The target was a DUF45 domain-containing protein from Desulfatirhabdium butyrativorans, possibly a single domain of it. Its site combined strands bearing aromatic and charged side chains with an adjoining loop and nearby helices. The binder was a nanobody of 126 residues, numbered here sequentially rather than by an antibody scheme.

Target sequence: MNTFSSDQLTIVREAASMAEELVHEHHRLSGASGKMPRYDLRTLAELQPHEIADGPLAQVIRYEARPTSRMLGSATFDFYTICLQDHRILEVMKEHPQMKLFPFILYLVVHELIHIARFGKFLQYYEAGEEKRLAEEKRVHEITRTILDRLRLEGLSEILAFSDRLLLSIDQLAVTQKPS

Starting nanobody: QVQLVESGGGSVQAGGSLRLSCAASGNTRRIFIMGWFRQAPGKEREGVAALVTFNDSTYYADSVKGRFTVSLDNAKNTVYLQMNSLKPEDTALYYCAAEVPKYSSSPYYLDFTEYWGQGTQVTVSA

Modelled complex:
């Protein structure tokens, strides 16, 4: 499976940094409750076997985090990992040369961060059936567009056009079962 | 890999102030928790202050509450410890520490790896 090159990883990190800023600002301005959940972003070379998939462009996995800091006590908490599927992303870019890496990663990371921010609602809708799951995916896409439509970023319109057409096939959300 | 470099230590009279800095380099985006620990001669290392990098959550030892403030400058990847109303009991070698997520043997848990700085001396004279 193809992984991002060193130069591509620099672009990915820059795009992810911008995504974080945009989502944080959107979260603040919307009056949304609470702070953003804890997360990490990983690329294929860093993924464990259970984090790798052949279908999606990205997936989110929820872990129970167990920090060692004595200042935090013995508390555990939910920790999310955005798992970029380099091989799938690169394959799509090869098939669609107009899709540039920076705006593509920007879209993907914003989209996944919105899923993470809404994760409680996602679980509720997921259990309620396919119609509710599809409605949640459309809502996340619309929020993502709202955040990104304000930008004048080269190549972004091509990404948004692609995502509008293939909404259900570009993003999958996976949850590792949380022990309780 | 994460490297931590402390600075800002020194000598000060009781009642004075110092600001410690801890500059992080390497894969700093994976630092989830940063904290300050101290060790006085002949004593065990103890936690002083900690902060969760993604929000405003901060934690303090009872002995420093109201006197010390931990803060983060994301743009510089630097955490600060502002120490006010210093006492001779605050004399110690101060260490910066960072926790980074690490996979556990279970696919359901994330554990953490700790990274440590070399320490910076703070001496408070009566």
């Amino acid at each position: 499976m193809n992984t991002f090159s060193s130069d591509q990883l620099t672009i990915v990190r820059e795009a992810a940094s911008m995504a974080e800023e945009l989502v944080h600002e959107h979260h603040r301005l919307s009056g949304a409750s609470g702070k953003m959940p804890r997360y990490d972003l990983r690329t294929l070379a860093e993924l464990q076997p259970h984090e790798i998939a052949d279908g999606p462009l990205a997936q989110v996995i929820r872990y129970e985090a167990r920090p060692t800091s004595r200042m935090l006590g013995s508390a555990t908490f939910d920790f999310y990992t955005i798992c970029l599927q380099d091989h799938r992303i690169l394959e799509v870019m090869k098939e669609h040369p107009q899709m540039k890496l920076f705006p593509f990663i920007l879209y993907l990371v914003v989209h996944e961060l919105i899923h993470i921010a809404r994760f409680g609602k996602f679980l509720q809708y997921y259990e309620a059936g396919e119609e509710k799951r599809l409605a949640e995916e459309k809502r996340v896409h619309e929020i993502t567009r709202t955040i990104l439509d304000r930008l004048r970023l080269e190549g972004l319109s091509e990404i948004l056009a692609f995502s509008d057409r293939l909404l259900l096939s570009i993003d999958q959300l996976a949850v590792t079962q949380k022990p309780s | 890999q994460v490297q931590l470099v402390e600075s800002g230590g020194g000598s000060v009279q009781a009642g004075g102030s110092l600001r410690l800095s801890c500059a992080a380099s390497g894969n700093t985006r994976r630092i989830f928790i940063m904290g300050w620990f101290r060790q006085a001669p002949g004593k065990e290392r103890e936690g002083v202050a900690a902060l969760v990098t993604f929000n405003d959550s901060t934690y303090y030892a009872d002995s420093v509450k109201g006197r010390f403030t931990v803060s983060l400058d994301n743009a510089k990847n630097t955490v600060y410890l502002q120490m006010n109303s210093l006492k001779p009991e605050d004399t110690a070698l101060y260490y910066c520490a960072a926790e980074v997520p690490k996979y556990s043997s279970s696919p359901y848990y994330l554990d953490f790896t700790e990274y440590w700085g070399q320490g910076t001396q703070v001496t408070v004279s009566a």

Every structure and outcome described here was computed, and none was measured. Each variant was compared with its parent, the best design up to that point, and its edits were carried forward only if it ranked higher.

Once R to H at position 30 was made, in CDR1, the binder was predicted to grip the target about as tightly as the parent did. The arginine had formed salt bridges with target D40 and E46, but lay near the like charge of target R42. Histidine gave up both the attraction and the repulsion and hydrogen-bonded to D40, plausibly an even trade.

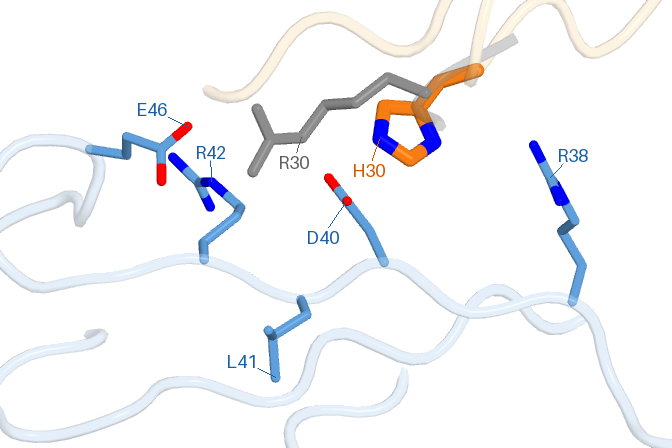
R to H at position 30 near target D40, R42 and E46, with the old side chain gray, the new one orange and target residues blue. In every panel, a dashed line is a polar contact in that particular model; the description keeps to bonds found in a majority of the models.

With F to W at position 112, in CDR3, predicted binding came out weaker than for the parent. The larger ring kept the contacts with target A65, R66 and P67, reached T68 and donated a hydrogen bond to the R66 backbone. Salt bridges from binder R30 to target E46 and binder D111 to target R66 disappeared, however, so accommodating it may have cost more than it returned.

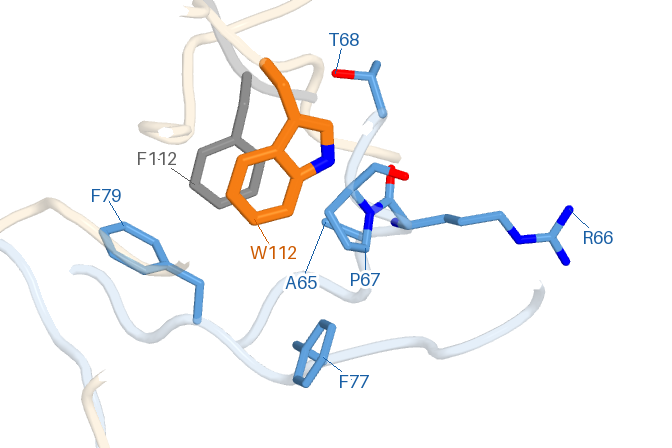
F to W at position 112, with target A65 to T68, F77 and F79.

The variant with Y to E at position 108, in CDR3, was predicted to be neither stronger nor weaker than its parent. Tyrosine had rested against target T176, Q177 and P179, whereas glutamate lay against Q177 and K178. Both made a main-chain hydrogen bond with target E64, which suggested that the backbone mattered more here than the ring.

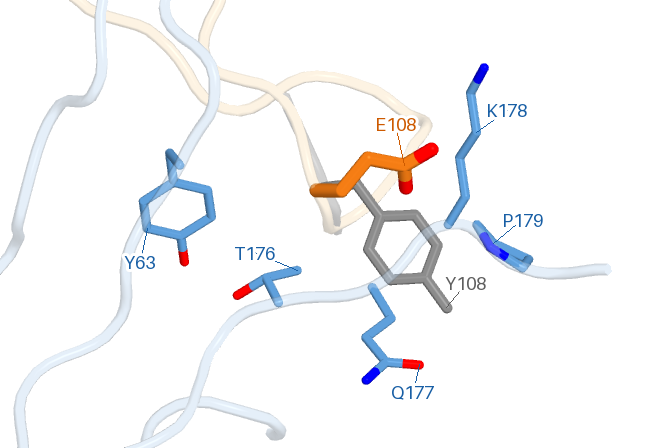
Y to E at position 108, with target Y63 and T176 to P179.

With F to R at position 54 in CDR2 and S to T at position 104 in CDR3, predicted binding improved greatly. The phenylalanine had made no lasting contact, while arginine formed salt bridges with target E20 and D40 and lay against Y39. Position 104 only grazed the target before and after. A cation between acidic side chains was the likelier explanation, although the edits were never separated. This variant became the parent.

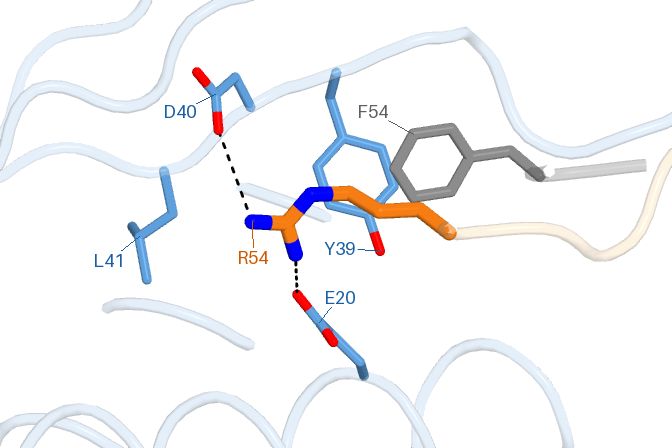
F to R at position 54, with target E20, Y39, D40 and L41.

Once R to Y at position 54 and D to S at position 111, in CDR3, were made, the binder was expected to hold the target more loosely than the parent did. Tyrosine touched target R38 but could not replace the salt bridges to E20 and D40, and serine lost the one to target R66. The binder also shifted on the site. Either loss of charge could have contributed.

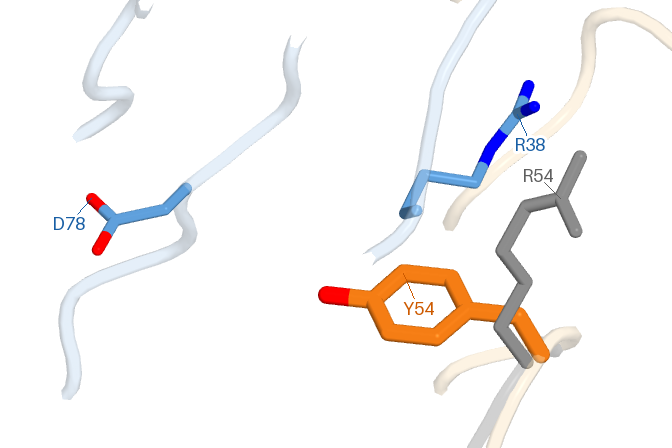
R to Y at position 54, with target R38 and D78 and the old binder laid onto the new pose.

With F to D at position 32, in CDR1, predicted binding came out stronger than for the parent. Phenylalanine had lain against target R38, F77 and F79. Aspartate let go of F77, kept F79 and formed a salt bridge with R38, while binder V52 also met that arginine. A complementary charge apparently suited this edge of the aromatic patch better than another ring. The edit was carried forward.

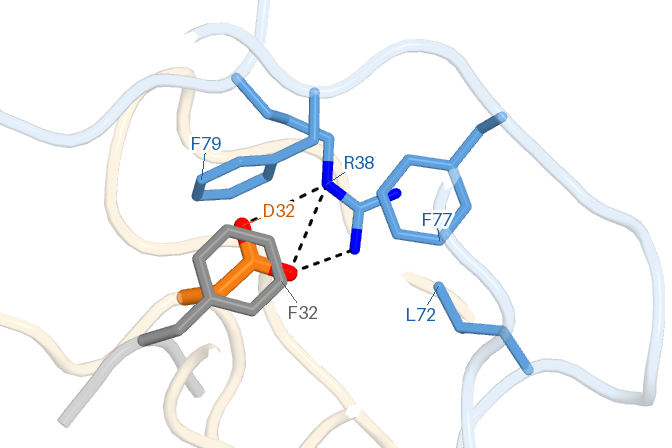
F to D at position 32, with target R38, L72, F77 and F79.

The variant with F to W at position 112, now built on this newer parent, was predicted to be its equal. Phenylalanine here touched target A65, F77 and F79. Tryptophan kept these, added T68 and bonded to the R66 backbone, but binder L110 lost its own main-chain bond to R66. In neither setting did the larger ring bring a net gain.

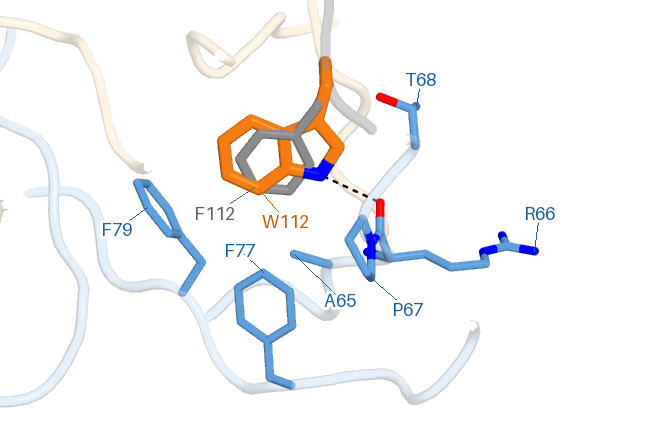
F to W at position 112, with target A65 to T68, F77 and F79.

With E to D at position 99 and P to S at position 101, both in CDR3, predicted binding weakened sharply. The glutamate had hydrogen-bonded to target T68, and the proline had rested on target F79. The variant could not be placed reliably, so its contacts were unknown. A shorter acid might have fallen short of T68, or the loop might have slackened without proline.

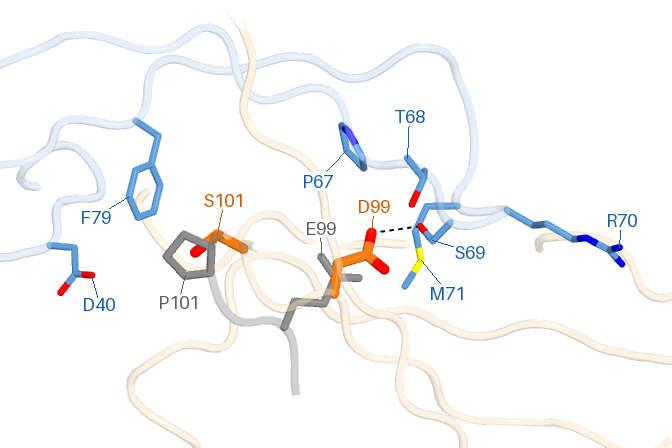
E to D at position 99 and P to S at position 101, with target D40, P67 to M71 and F79.

Once Y to F at position 108 and E to Y at position 114, in CDR3, were made, the predicted grip was far looser than the parent's. No dependable complex emerged. Position 108 had bonded to the target's E64 backbone and touched T176 to P179, while the glutamate had hydrogen-bonded to target T68. Since 108 had earlier tolerated a more drastic edit, suspicion fell on the bulky ring at 114, without proof.

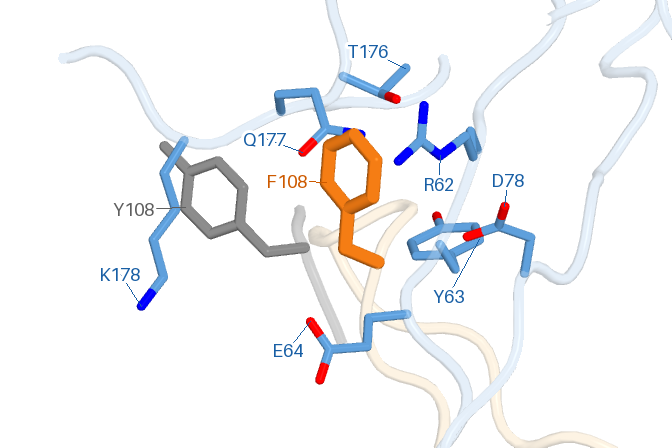
Y to F at position 108, laid onto the parent's pose, with target R62 to E64, D78 and T176 to K178.

With Y to I at position 103 and Y to G at position 109, both in CDR3, predicted binding came out far weaker, and the binder's placement was uncertain. The first tyrosine had hydrogen-bonded to target D40 and T81 while lying against R42 and Y63. The second had covered target E64, R66 and K178. Isoleucine has no hydroxyl and glycine no side chain, so either edit could have removed an anchor.

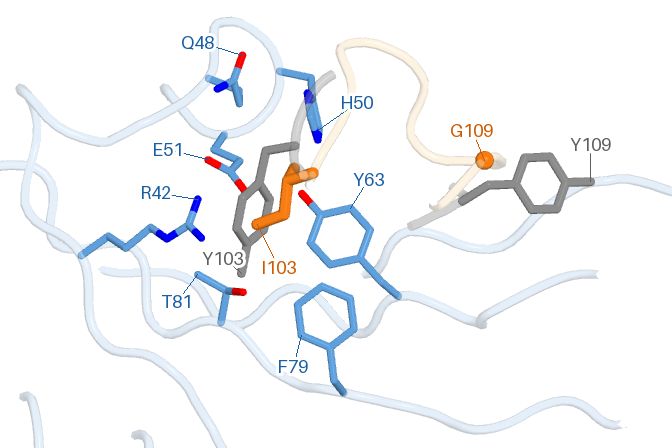
Y to I at position 103 and Y to G at position 109, with target R42, Q48, H50, E51, Y63, F79 and T81.

The variant with S to G at position 105 and P to Y at position 107, both in CDR3, was predicted to be much the weaker binder. The serine had only brushed target Q48 and H50, and the proline had sat against H50. No trustworthy arrangement was found for the variant. Both edits give the backbone more freedom, which may have cost CDR3 its shape.

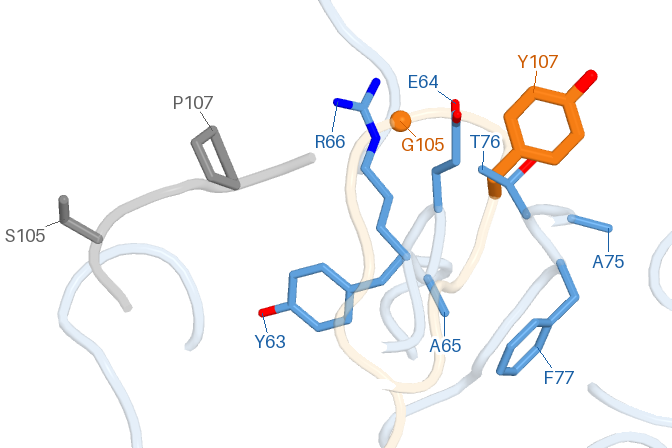
S to G at position 105 and P to Y at position 107, laid onto the parent's pose, with target Y63 to R66 and A75 to F77.

With A to G at position 97, at the base of CDR3, predicted binding held steady. Alanine had scarcely reached target M71, and glycine made no persistent contact. Minor contacts shifted elsewhere, but the methyl group seemed to contribute little.

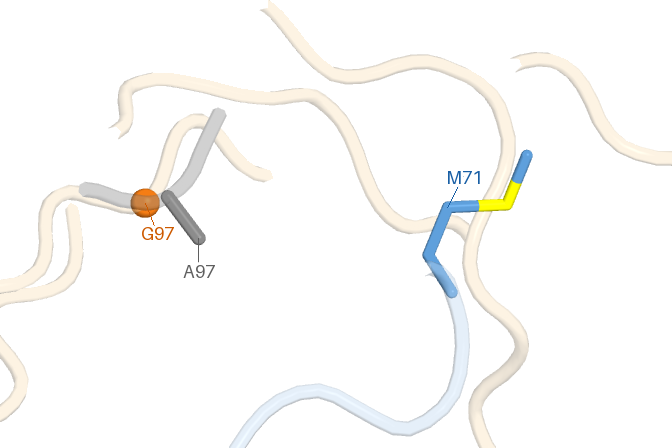
A to G at position 97, with target M71.

Once Y to E at position 108 and L to P at position 110, in CDR3, were made, the binder was expected to grip far more loosely, and it took up no convincing position. Leucine had lain against target Y63, A65 and F79, with its main chain bonded to E64 and R66. Proline lacks an amide hydrogen and restricts the backbone, so it probably disrupted this pairing. The edit at 108 had been neutral alone, though in an earlier parent.

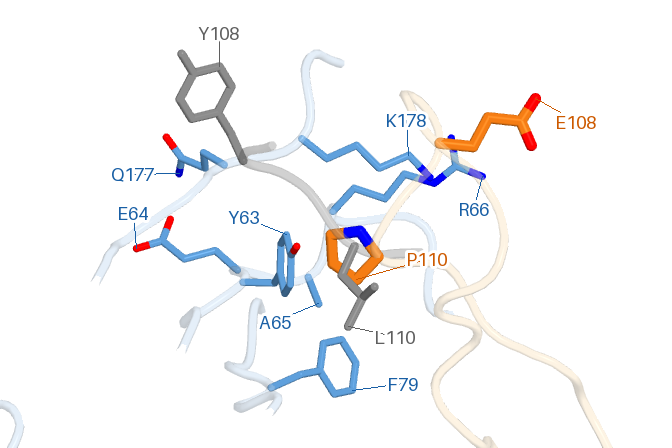
Y to E at position 108 and L to P at position 110, with target Y63 to R66, F79, Q177 and K178.

With Y to R at position 108, predicted binding came out about equal to the parent's. Arginine exchanged the contacts with target T176 to P179 for a salt bridge to target E64 and preserved the main-chain bond. This position had now accepted either charge, again pointing to its backbone as the important part.

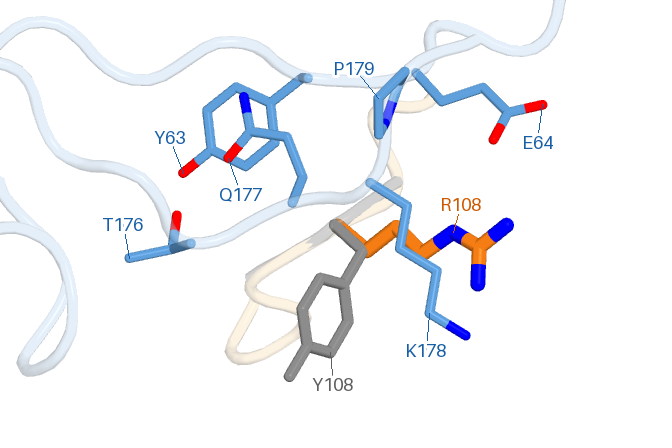
Y to R at position 108, with target Y63, E64 and T176 to P179.

The variant with V to L at position 52 in CDR2 and P to L at position 107 in CDR3 was predicted to be far weaker than its parent. Valine had touched target R38, and proline target H50, but the new contacts could not be modelled with any certainty. This second setback involving 107 was consistent with a structural role for proline, although crowding at 52 could not be excluded.

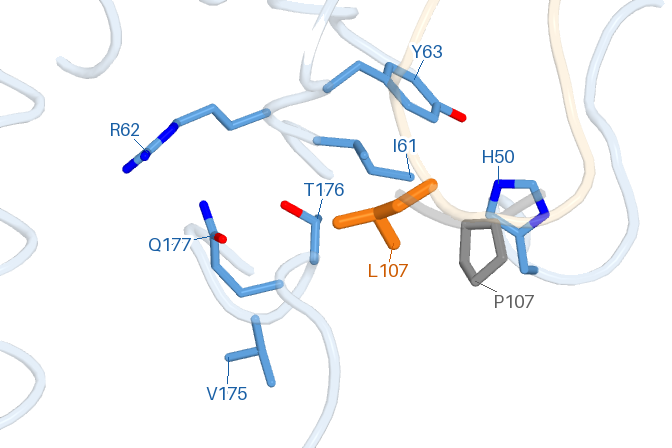
P to L at position 107, laid onto the parent's pose, with target H50, I61 to Y63 and V175 to Q177.

With I to V at position 33 in CDR1 and P to G at position 101, predicted binding weakened greatly. Isoleucine had lain against target M71 and L72, whereas valine made no stable contact. Glycine left target F79 and only skimmed R13 and E46. The binder moved, and its R30 and D32 lost their salt bridges. The original nonpolar side chains may have helped to fix its orientation.

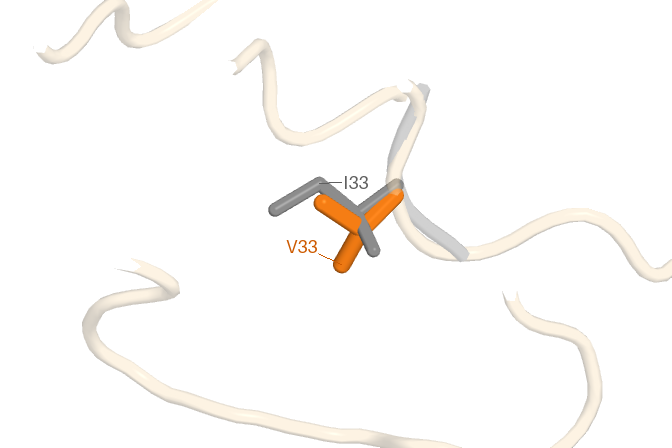
I to V at position 33, with the old binder laid onto the new pose and no target residue close enough to draw.

Once R to H at position 30 was made in the current parent, the binder was predicted to grip more tightly. Histidine replaced the salt bridges to target D40 and E46 with hydrogen bonds to both, and touched R42 without the charge repulsion. In the starting design it had missed E46 and brought no gain. With binder R54 now also pairing with D40, a cation at 30 had perhaps become dispensable. This variant became the parent.

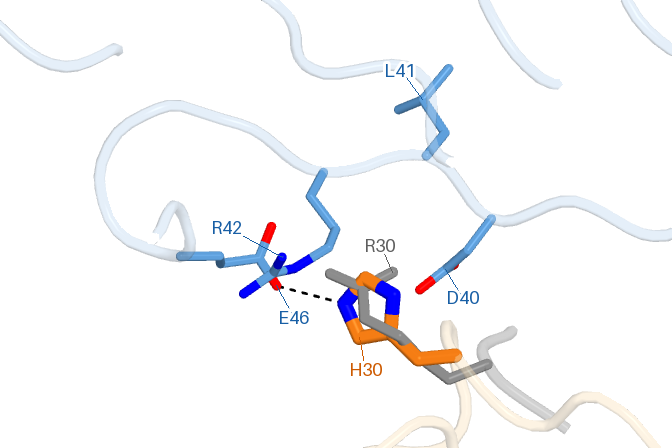
R to H at position 30, with target D40, L41, R42 and E46.

With G to E at position 35 in CDR1 and D to W at position 111, predicted binding came out level with the parent's. Glycine had hardly touched target M71, while glutamate hydrogen-bonded to target S69. Tryptophan lay against target R66 in place of the salt bridge. Binder I33 and F37 lost M71, and binder E99 its bond to S69, so gains and losses may have cancelled.

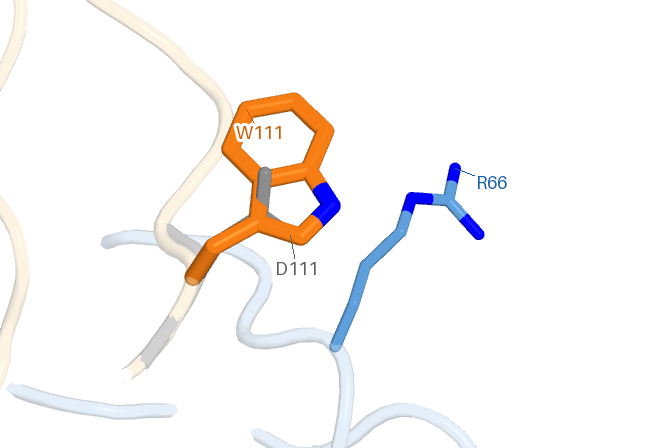
D to W at position 111, with target R66.

The best design overall carried R to H at position 30, F to D at position 32, F to R at position 54 and S to T at position 104. It was predicted to bind far better than the starting nanobody, with a confidently modelled interface.

Final nanobody: QVQLVESGGGSVQAGGSLRLSCAASGNTRHIDIMGWFRQAPGKEREGVAALVTRNDSTYYADSVKGRFTVSLDNAKNTVYLQMNSLKPEDTALYYCAAEVPKYTSSPYYLDFTEYWGQGTQVTVSA

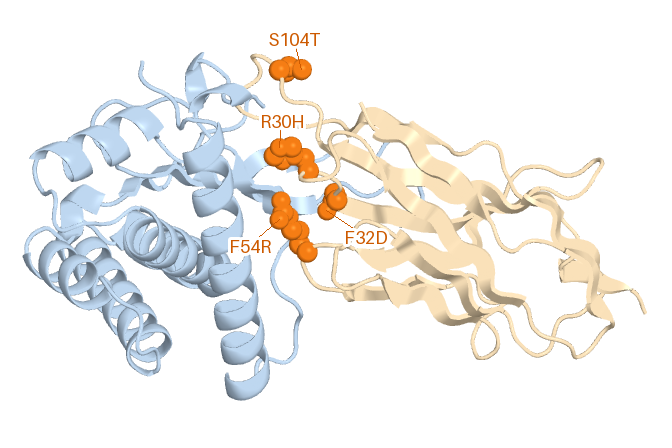
The whole final complex, with the target pale blue, the binder pale orange and side chains that differ from the start as orange spheres.

The predictions favored a binder that matched the target's charges locally: arginine at position 54 toward target E20 and D40, aspartate at 32 toward target R38, and, with those in place, histidine at 30 beside target D40, R42 and E46. They also favored keeping the main chain of binder 108 and 110 paired with target E64 and R66, nonpolar side chains at 33, 110 and 112 against the target's M71, L72, F77 and F79, tyrosines at 103 and 109, and glutamates at 99 and 114 beside target T68 and S69.

Positions 97 and 108 allowed some latitude, as did 35 and 111 when changed together, while tryptophan at 112 offered no predicted advantage. The edits to avoid were those that put proline at 110, removed it from 101 or 107, or stripped away the tyrosines at 103 and 109. Because these came in pairs, the predictions argued for preserving the shape of CDR3 more firmly than for any single residue within it.